The target is a response regulatory domain-containing protein from Chitinophagaceae: MHAMKKRVLIFDDDADILHVCTIVLETSGFEVATQNNCHDIVKKVADCRPDVILLDNKIPPTGGIVASQELKASIDYRGLPIVFFSANQDIARLAGEAGADFYIEKPFDLDHLVMMLRRACAGY

The starting binder is an 85-residue minibinder: HEREVRALAEVYMRRLRRRLRHYNLSPELRGAVEKAHREVAERAFREAFEAAARGESLEEALERARRRAAGLIERLKQMLRGNLQ

The two are predicted to dock like this:
């Protein structure tokens, strides 16, 4: 019996970071898709059909807060879990502005990232 | 040029492995991080040789590749919390 893998859609404008995250999360049992910008984010999410979004605060063109707010304003995607991550010391406040369901402050443990994504998928 | 690409990437990989001792990573995750970084470094150096074949200065192309590889280690340091032992 095949267990369906959960799909993570990662938004980060750094191609090398995306590659690292892809290999790490695939090793942890996820399917991974990537985007290097948040332009047209609702369409990108609709096309990908992810189970969870991993969203960098500094994703162009608008940044992660605006991108998250756009998704949370959509009736179709307001329930889709978003894990927000940033190096900003005010990450809890920024995540609150974004309406994000989870947040991770950089620097972080890889095990914590994997666990957080699993938690997000389980509650969705 | 594949031997040269691997040799150049290996210099970078030795630095990465030294850095990874500061993190509490399972063998599986450590291997994934190493694999990803090797792929980035080898791609960067391979692209440098390809750019030189198209007429760019090899010295400039290799310097760009070295900065890309070193920059990824620095971004890893900013991203991952080390074990302070």
């Amino acid at each position: 019996m095949h267990a369906m893998k959960k799909r993570v859609l990662i938004f980060d404008d750094d191609a090398d970071i995306l590659h690292v995250c892809t290999i790490v999360l695939e090793t942890s049992g996820f399917e991974v898709a990537t985007q290097n910008n948040c332009h047209d984010i609702v369409k990108k999410v609709a096309d990908c059909r992810p189970d969870v979004i991993l969203l960098d605060n500094k994703i162009p063109p608008t940044g992660g807060i605006v991108a998250s707010q756009e998704l949370k304003a959509s009736i179709d995607y307001r329930g889709l879990p978003i894990v927000f991550f940033s190096a900003n010391q005010d990450i809890a406040r920024l995540a609150g502005e974004a309406g994000a369901d989870f947040y991770i402050e950089k620097p972080f443990d890889l095990d914590h990232l994997v666990m957080m994504l699993r938690r997000a998928c389980a509650g969705y | 040029h594949e031997r040269e690409v691997r040799a150049l990437a290996e210099v970078y990989m030795r630095r990465l492995r030294r850095r990874l001792r500061h993190y509490n990573l399972s063998p599986e995750l450590r291997g994934a991080v190493e694999k990803a970084h090797r792929e980035v470094a080898e791609r960067a150096f391979r692209e440098a040789f390809e750019a030189a074949a198209r007429g760019e200065s090899l010295e400039e192309a290799l310097e760009r590749a070295r900065r890309r590889a070193a920059g990824l280690i620095e971004r890893l340091k900013q991203m991952l919390r080390g074990n302070l032992q």

The site has a helical part, where the target's I17, V20, I23 and V24 lie near the acidic D14 and D16, and a stretch from E105 to D111 that includes P107, F108 and L110. The binder's second helix lies along the first part, while the end of its third helix and the following loop meet the second. All structures and binding effects here are predicted by computation, and none is measured.

Problem: The binder's loop residue R81 rests against the target's P107 and F108, makes a backbone hydrogen bond with F108 and forms a salt bridge with D109. Might the R81E variant be expected to bind more poorly?

Solution: Yes, far poorer binding is expected, and no reliable complex emerges. Glutamate is shorter and brings negative charge toward D109, which may unsettle this loop.

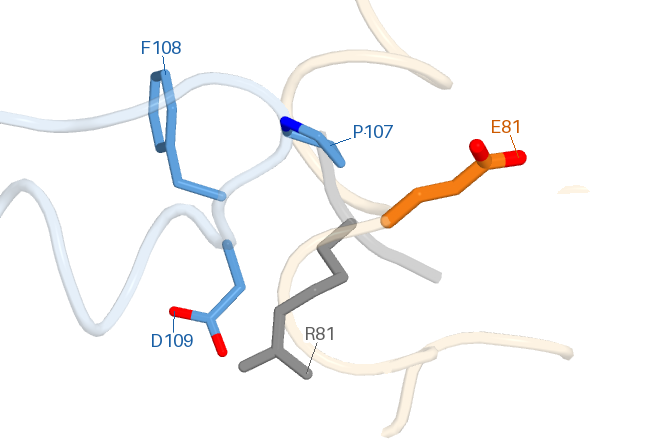
R81E beside the target's P107, F108 and D109, with the old side chain gray, the new one orange and target residues blue. In every panel, a dashed line is a polar contact in that particular model; some don't hold up in repeat predictions, and the text doesn't count them.

Problem: The next candidate pairs R75L with R81M. R75, on the binder's third helix, forms salt bridges with the target's D14 and D16, and R81 with D109. What's the binding verdict?

Solution: Very unfavorable: much weaker predicted binding, with no dependable placement. Neither replacement can pair with an aspartate, a plausible cause, though their effects cannot be separated.

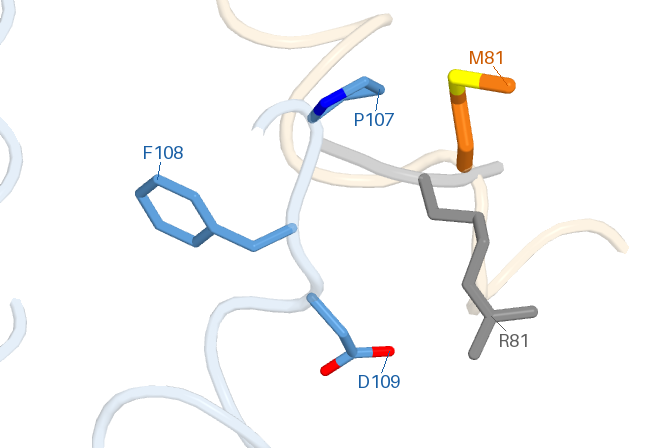
R81M with the target's P107, F108 and D109.

Problem: A44, on the binder's second helix, has no lasting contact with the target. What happens to binding with A44Y?

Solution: Predicted binding deteriorates. Y44 lies against the target's D16 and hydrogen-bonds to it, and the binder's R43 gains a salt bridge there. But the binder's R68 loses its own bridge to D16, and L72 leaves the target's V20. In this setting the exchange apparently does not pay.

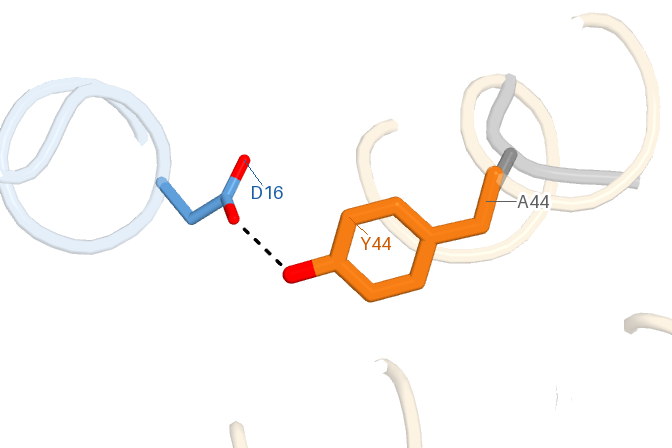
A44Y with the target's D16.

Problem: M79, on the binder's third helix, touches the target's I17 and F108. Like R81, it also bonds backbone to backbone with F108. True or false: M79L with R81T would cost binding.

Solution: True, a large loss is predicted, and the binder's position becomes uncertain. Both replacements are shorter and branched, and may fit poorly around F108. Either could be responsible.

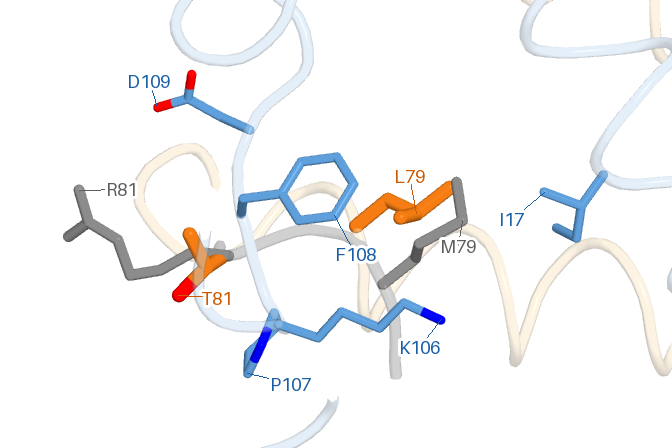
M79L and R81T with the target's I17, K106, P107, F108 and D109.

Problem: A36, on the binder's second helix, nestles against the target's V20 and I23. Does A36L make the binder stickier?

Solution: No, it is predicted to be far less sticky, with no convincing bound arrangement. Leucine suits a hydrophobic surface, but the helices probably approach too closely here to admit it.

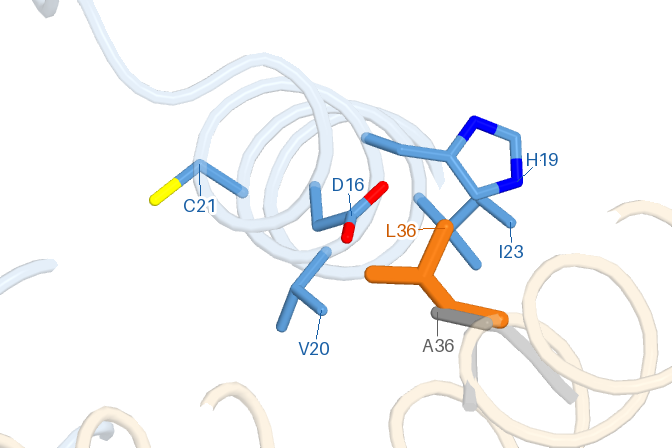
A36L laid onto the earlier design's pose, with the target's D16, H19, V20, C21 and I23.

Problem: A helical turn along, the binder's V40 touches the target's D16 and H19. Might V40I be expected to bind more poorly?

Solution: No, it is expected to bind better, and it becomes the current lead. I40 keeps the same partners, although the binder's L72 slips off the target's V20. Isoleucine retains valine's branching and adds a carbon, perhaps filling the space more snugly.

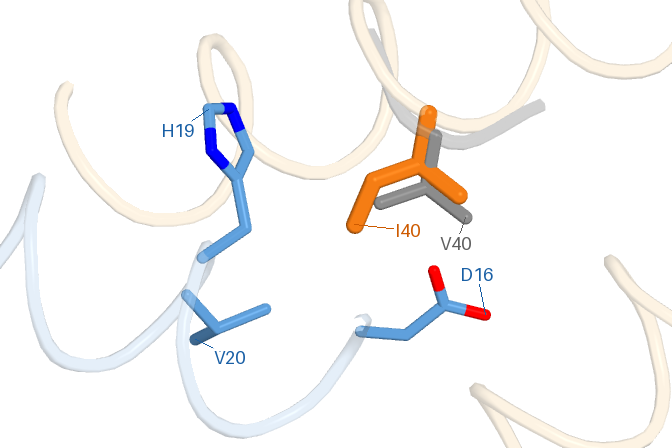
V40I with the target's D16, H19 and V20.

Problem: In the current lead, R68 on the third helix forms a salt bridge with the target's D16. R81 lies along P107 and F108 and bonds to their backbone, now without the D109 bridge. What's the verdict on R68N with R81N?

Solution: Strongly unfavorable in the prediction, with no trustworthy complex. Asparagine lacks arginine's reach and charge, both probably useful on this acidic surface. Again a costly candidate replaces R81, though R68N may contribute.

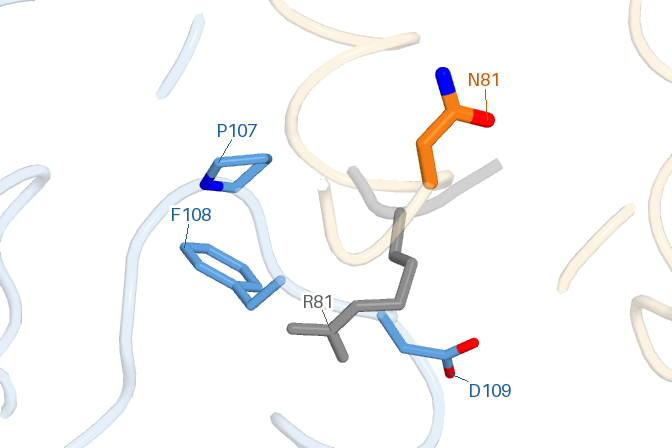
R81N with the target's P107, F108 and D109.

Problem: Neither the binder's terminal H1 nor its A44 holds a steady target contact. What happens when the current lead carries H1M and A44Y?

Solution: Predicted binding improves, and both substitutions enter the current lead. Y44 again leans on and hydrogen-bonds to the target's D16, and R43 takes over that salt bridge from R68. The binder's L72 loses touch with D16, and R75 no longer presses against D14. M1 stays off the target. Since A44Y alone fared worse, the reversal could reflect nearby I40, M1 or both, and the contacts do not settle which.

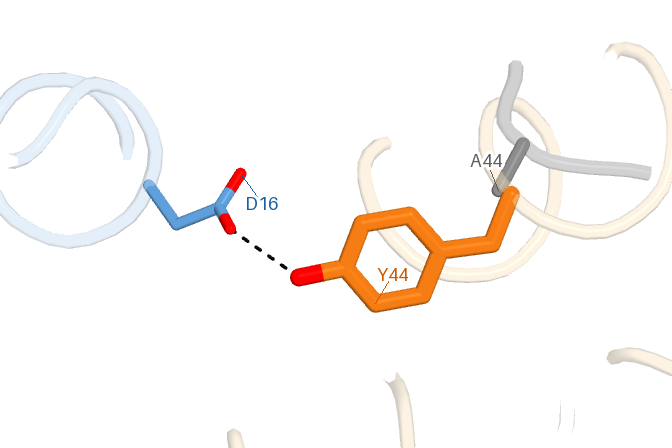
A44Y with the target's D16.

Problem: H22, on the binder's first helix, makes no consistent target contact. True or false: H22R would cost binding.

Solution: True, predicted binding falls. R22 does not engage the target either, so the contacts offer no explanation.

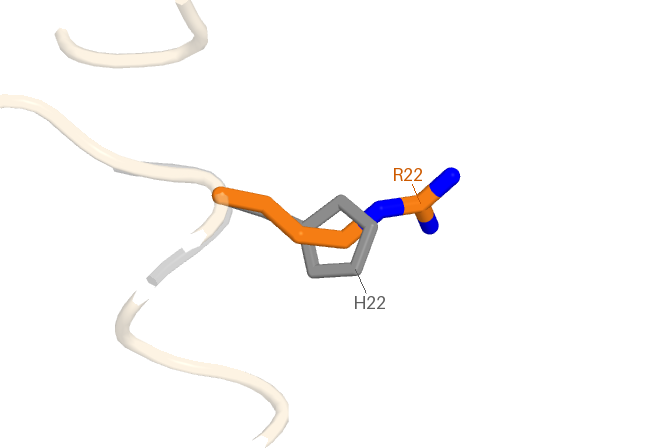
H22R, with the old binder laid onto the new pose and no target residue near enough to draw.

Problem: R14, on the same binder helix, also lacks a steady partner on the target. Does R14A make the binder stickier?

Solution: No, it is modelled as about equally sticky, and the current lead keeps R14. Alanine likewise stays clear of the target and suits a helix, so probably little changes.

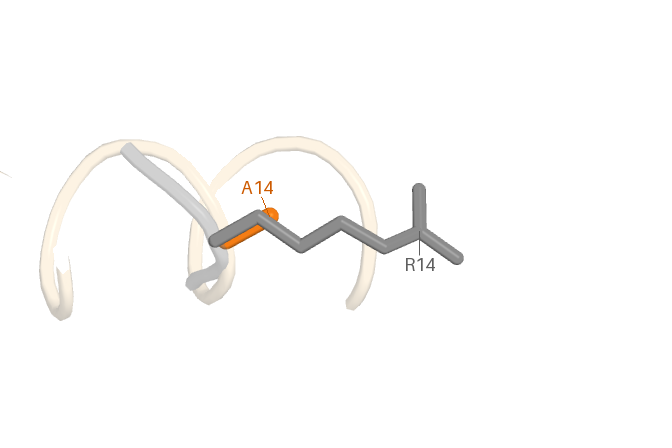
R14A, with no target residue near enough to draw.

Problem: Return to the binder's A36, against the target's V20 and I23. Might A36V be expected to bind more poorly?

Solution: Yes, much poorer binding is expected, with no reliable placement. Valine is smaller than leucine yet fares badly too, strengthening the inference that there is room for little beyond a methyl group.

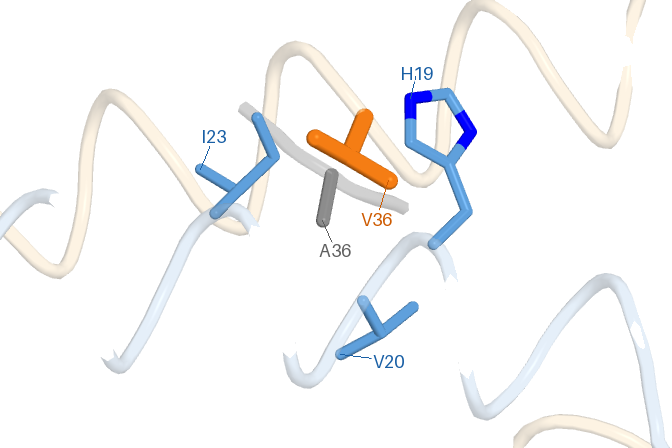
A36V with the target's H19, V20 and I23.

Problem: The binder's K35, on the second helix, touches the target's I23, and its loop residue L80 touches F108 and L110. What's the verdict on K35L with L80M?

Solution: Very unfavorable: predicted binding is far weaker. L35 still meets I23, and the binder's H37 gains contact with V20, but M80 keeps only L110. Losing the fit against F108 may matter, although the loss of lysine's charge could too.

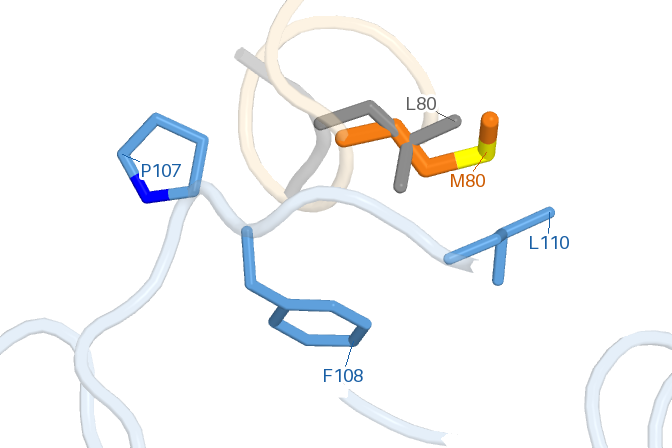
L80M with the target's P107, F108 and L110.

Problem: The binder's K35 rests on the target's I23, and I40 on D16 and H19. What happens with K35R and I40Y?

Solution: Predicted binding deteriorates sharply, and no credible complex forms. Arginine preserves the charge, so the bulky tyrosine between the helices is the likelier cause, but this candidate does not isolate it.

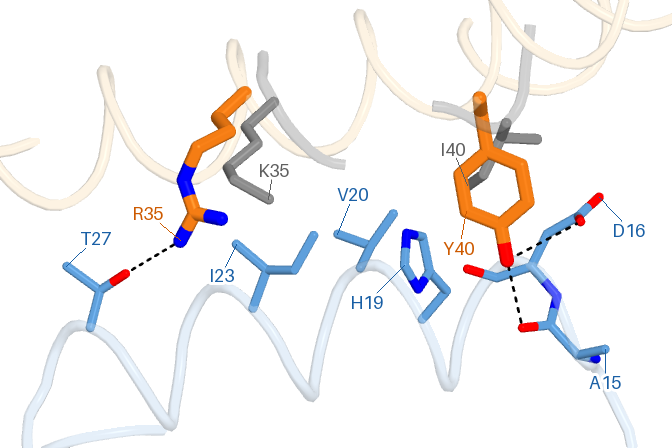
I40Y and K35R with the target's A15, D16, H19, V20, I23 and T27.

Problem: The binder's I73, on the third helix, and L84, in the tail, have no persistent target contacts. True or false: I73M with L84P would cost binding.

Solution: False, a gain is predicted, and both join the current lead. Neither new residue engages the target, so contacts do not explain it. Methionine might adjust the binder's own packing, or proline might restrain its tail.

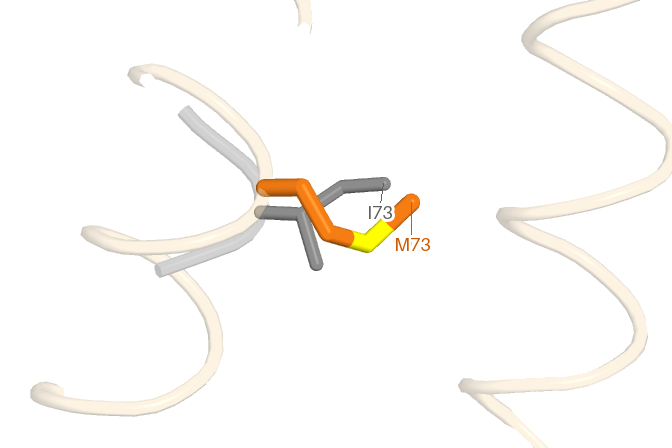
I73M, with no target residue near enough to draw.

Problem: Q78, on the binder's third helix, only grazes the target's K106 and P107. Does Q78L make the binder stickier?

Solution: No, it is predicted to be much less sticky. L78 settles on P107, but the binder's M79 gives up I17 and its backbone bond to F108, touching and bonding to L110 instead. The binder's L25 loses L110, while L29 gains the target's V24. The new hydrophobic contact seems to draw the binder into a less favorable register.

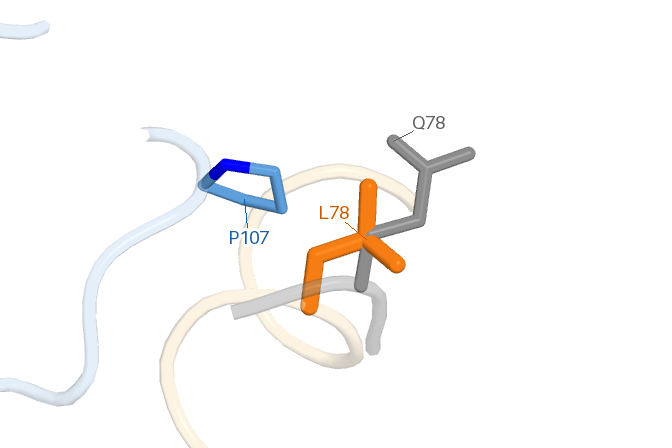
Q78L with the target's P107, the old binder laid onto the new pose.

Problem: The binder's I40 sits against the target's D16 and H19. Might I40T be expected to bind more poorly?

Solution: Yes, far poorer binding is expected. T40 keeps D16 but loses H19. Threonine is about valine's size but polar, so this position probably needs hydrophobic surface as well as a suitable shape.

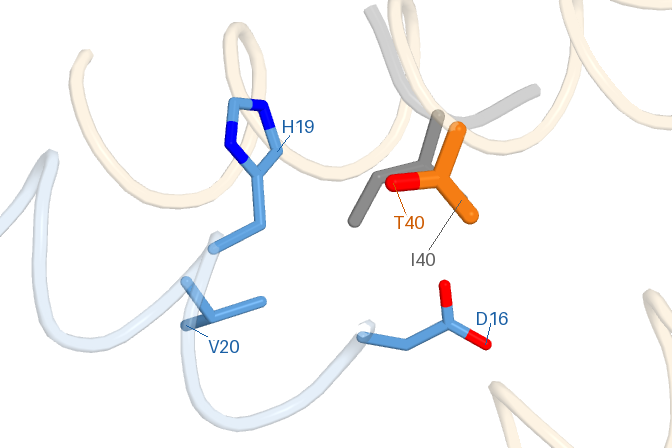
I40T with the target's D16, H19 and V20.

The best design overall carries H1M, V40I, A44Y, I73M and L84P. It is predicted to bind far better than the start, through a confidently modelled interface: MEREVRALAEVYMRRLRRRLRHYNLSPELRGAVEKAHREIAERYFREAFEAAARGESLEEALERARRRAAGLMERLKQMLRGNPQ

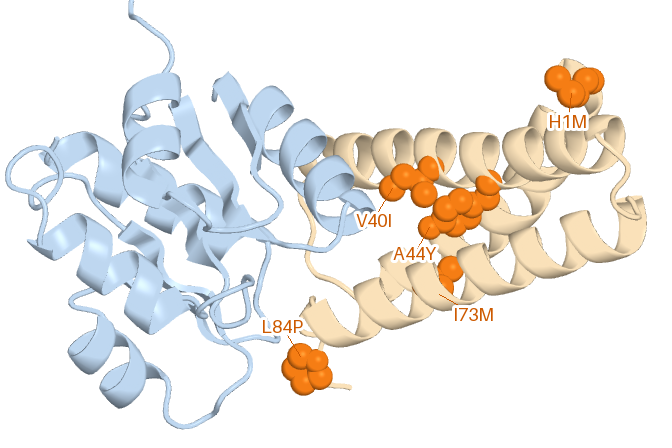
The final complex, with the target pale blue, the binder pale orange and side chains that differ from the start as orange spheres.

Against this target's helix, the predictions favor a close fit. The binder's A32 and A36 lie on the patch formed by V20, I23 and V24, and position 36 should stay as small as alanine. Position 40 wants a medium-sized hydrophobic side chain, with isoleucine ahead of valine and threonine far behind. Alongside, the binder's K35 touches I23 and E39 hydrogen-bonds to H19.

Around the target's D14 and D16, the favored design supplies positive charge through R43 and R75 and a hydrogen bond through Y44, though that tyrosine appears in an improvement only alongside I40 and M1. At the target's P107 to L110, the predictions favor keeping the binder's M79, L80 and R81, with their backbone bonds to F108, and the hydrophobic L25 and L29 against L110. They argue against replacing R81, especially with an acid, against crowding the space between the helices, and against a leucine at 78, whose added contact comes with a shift away from the F108 pairing.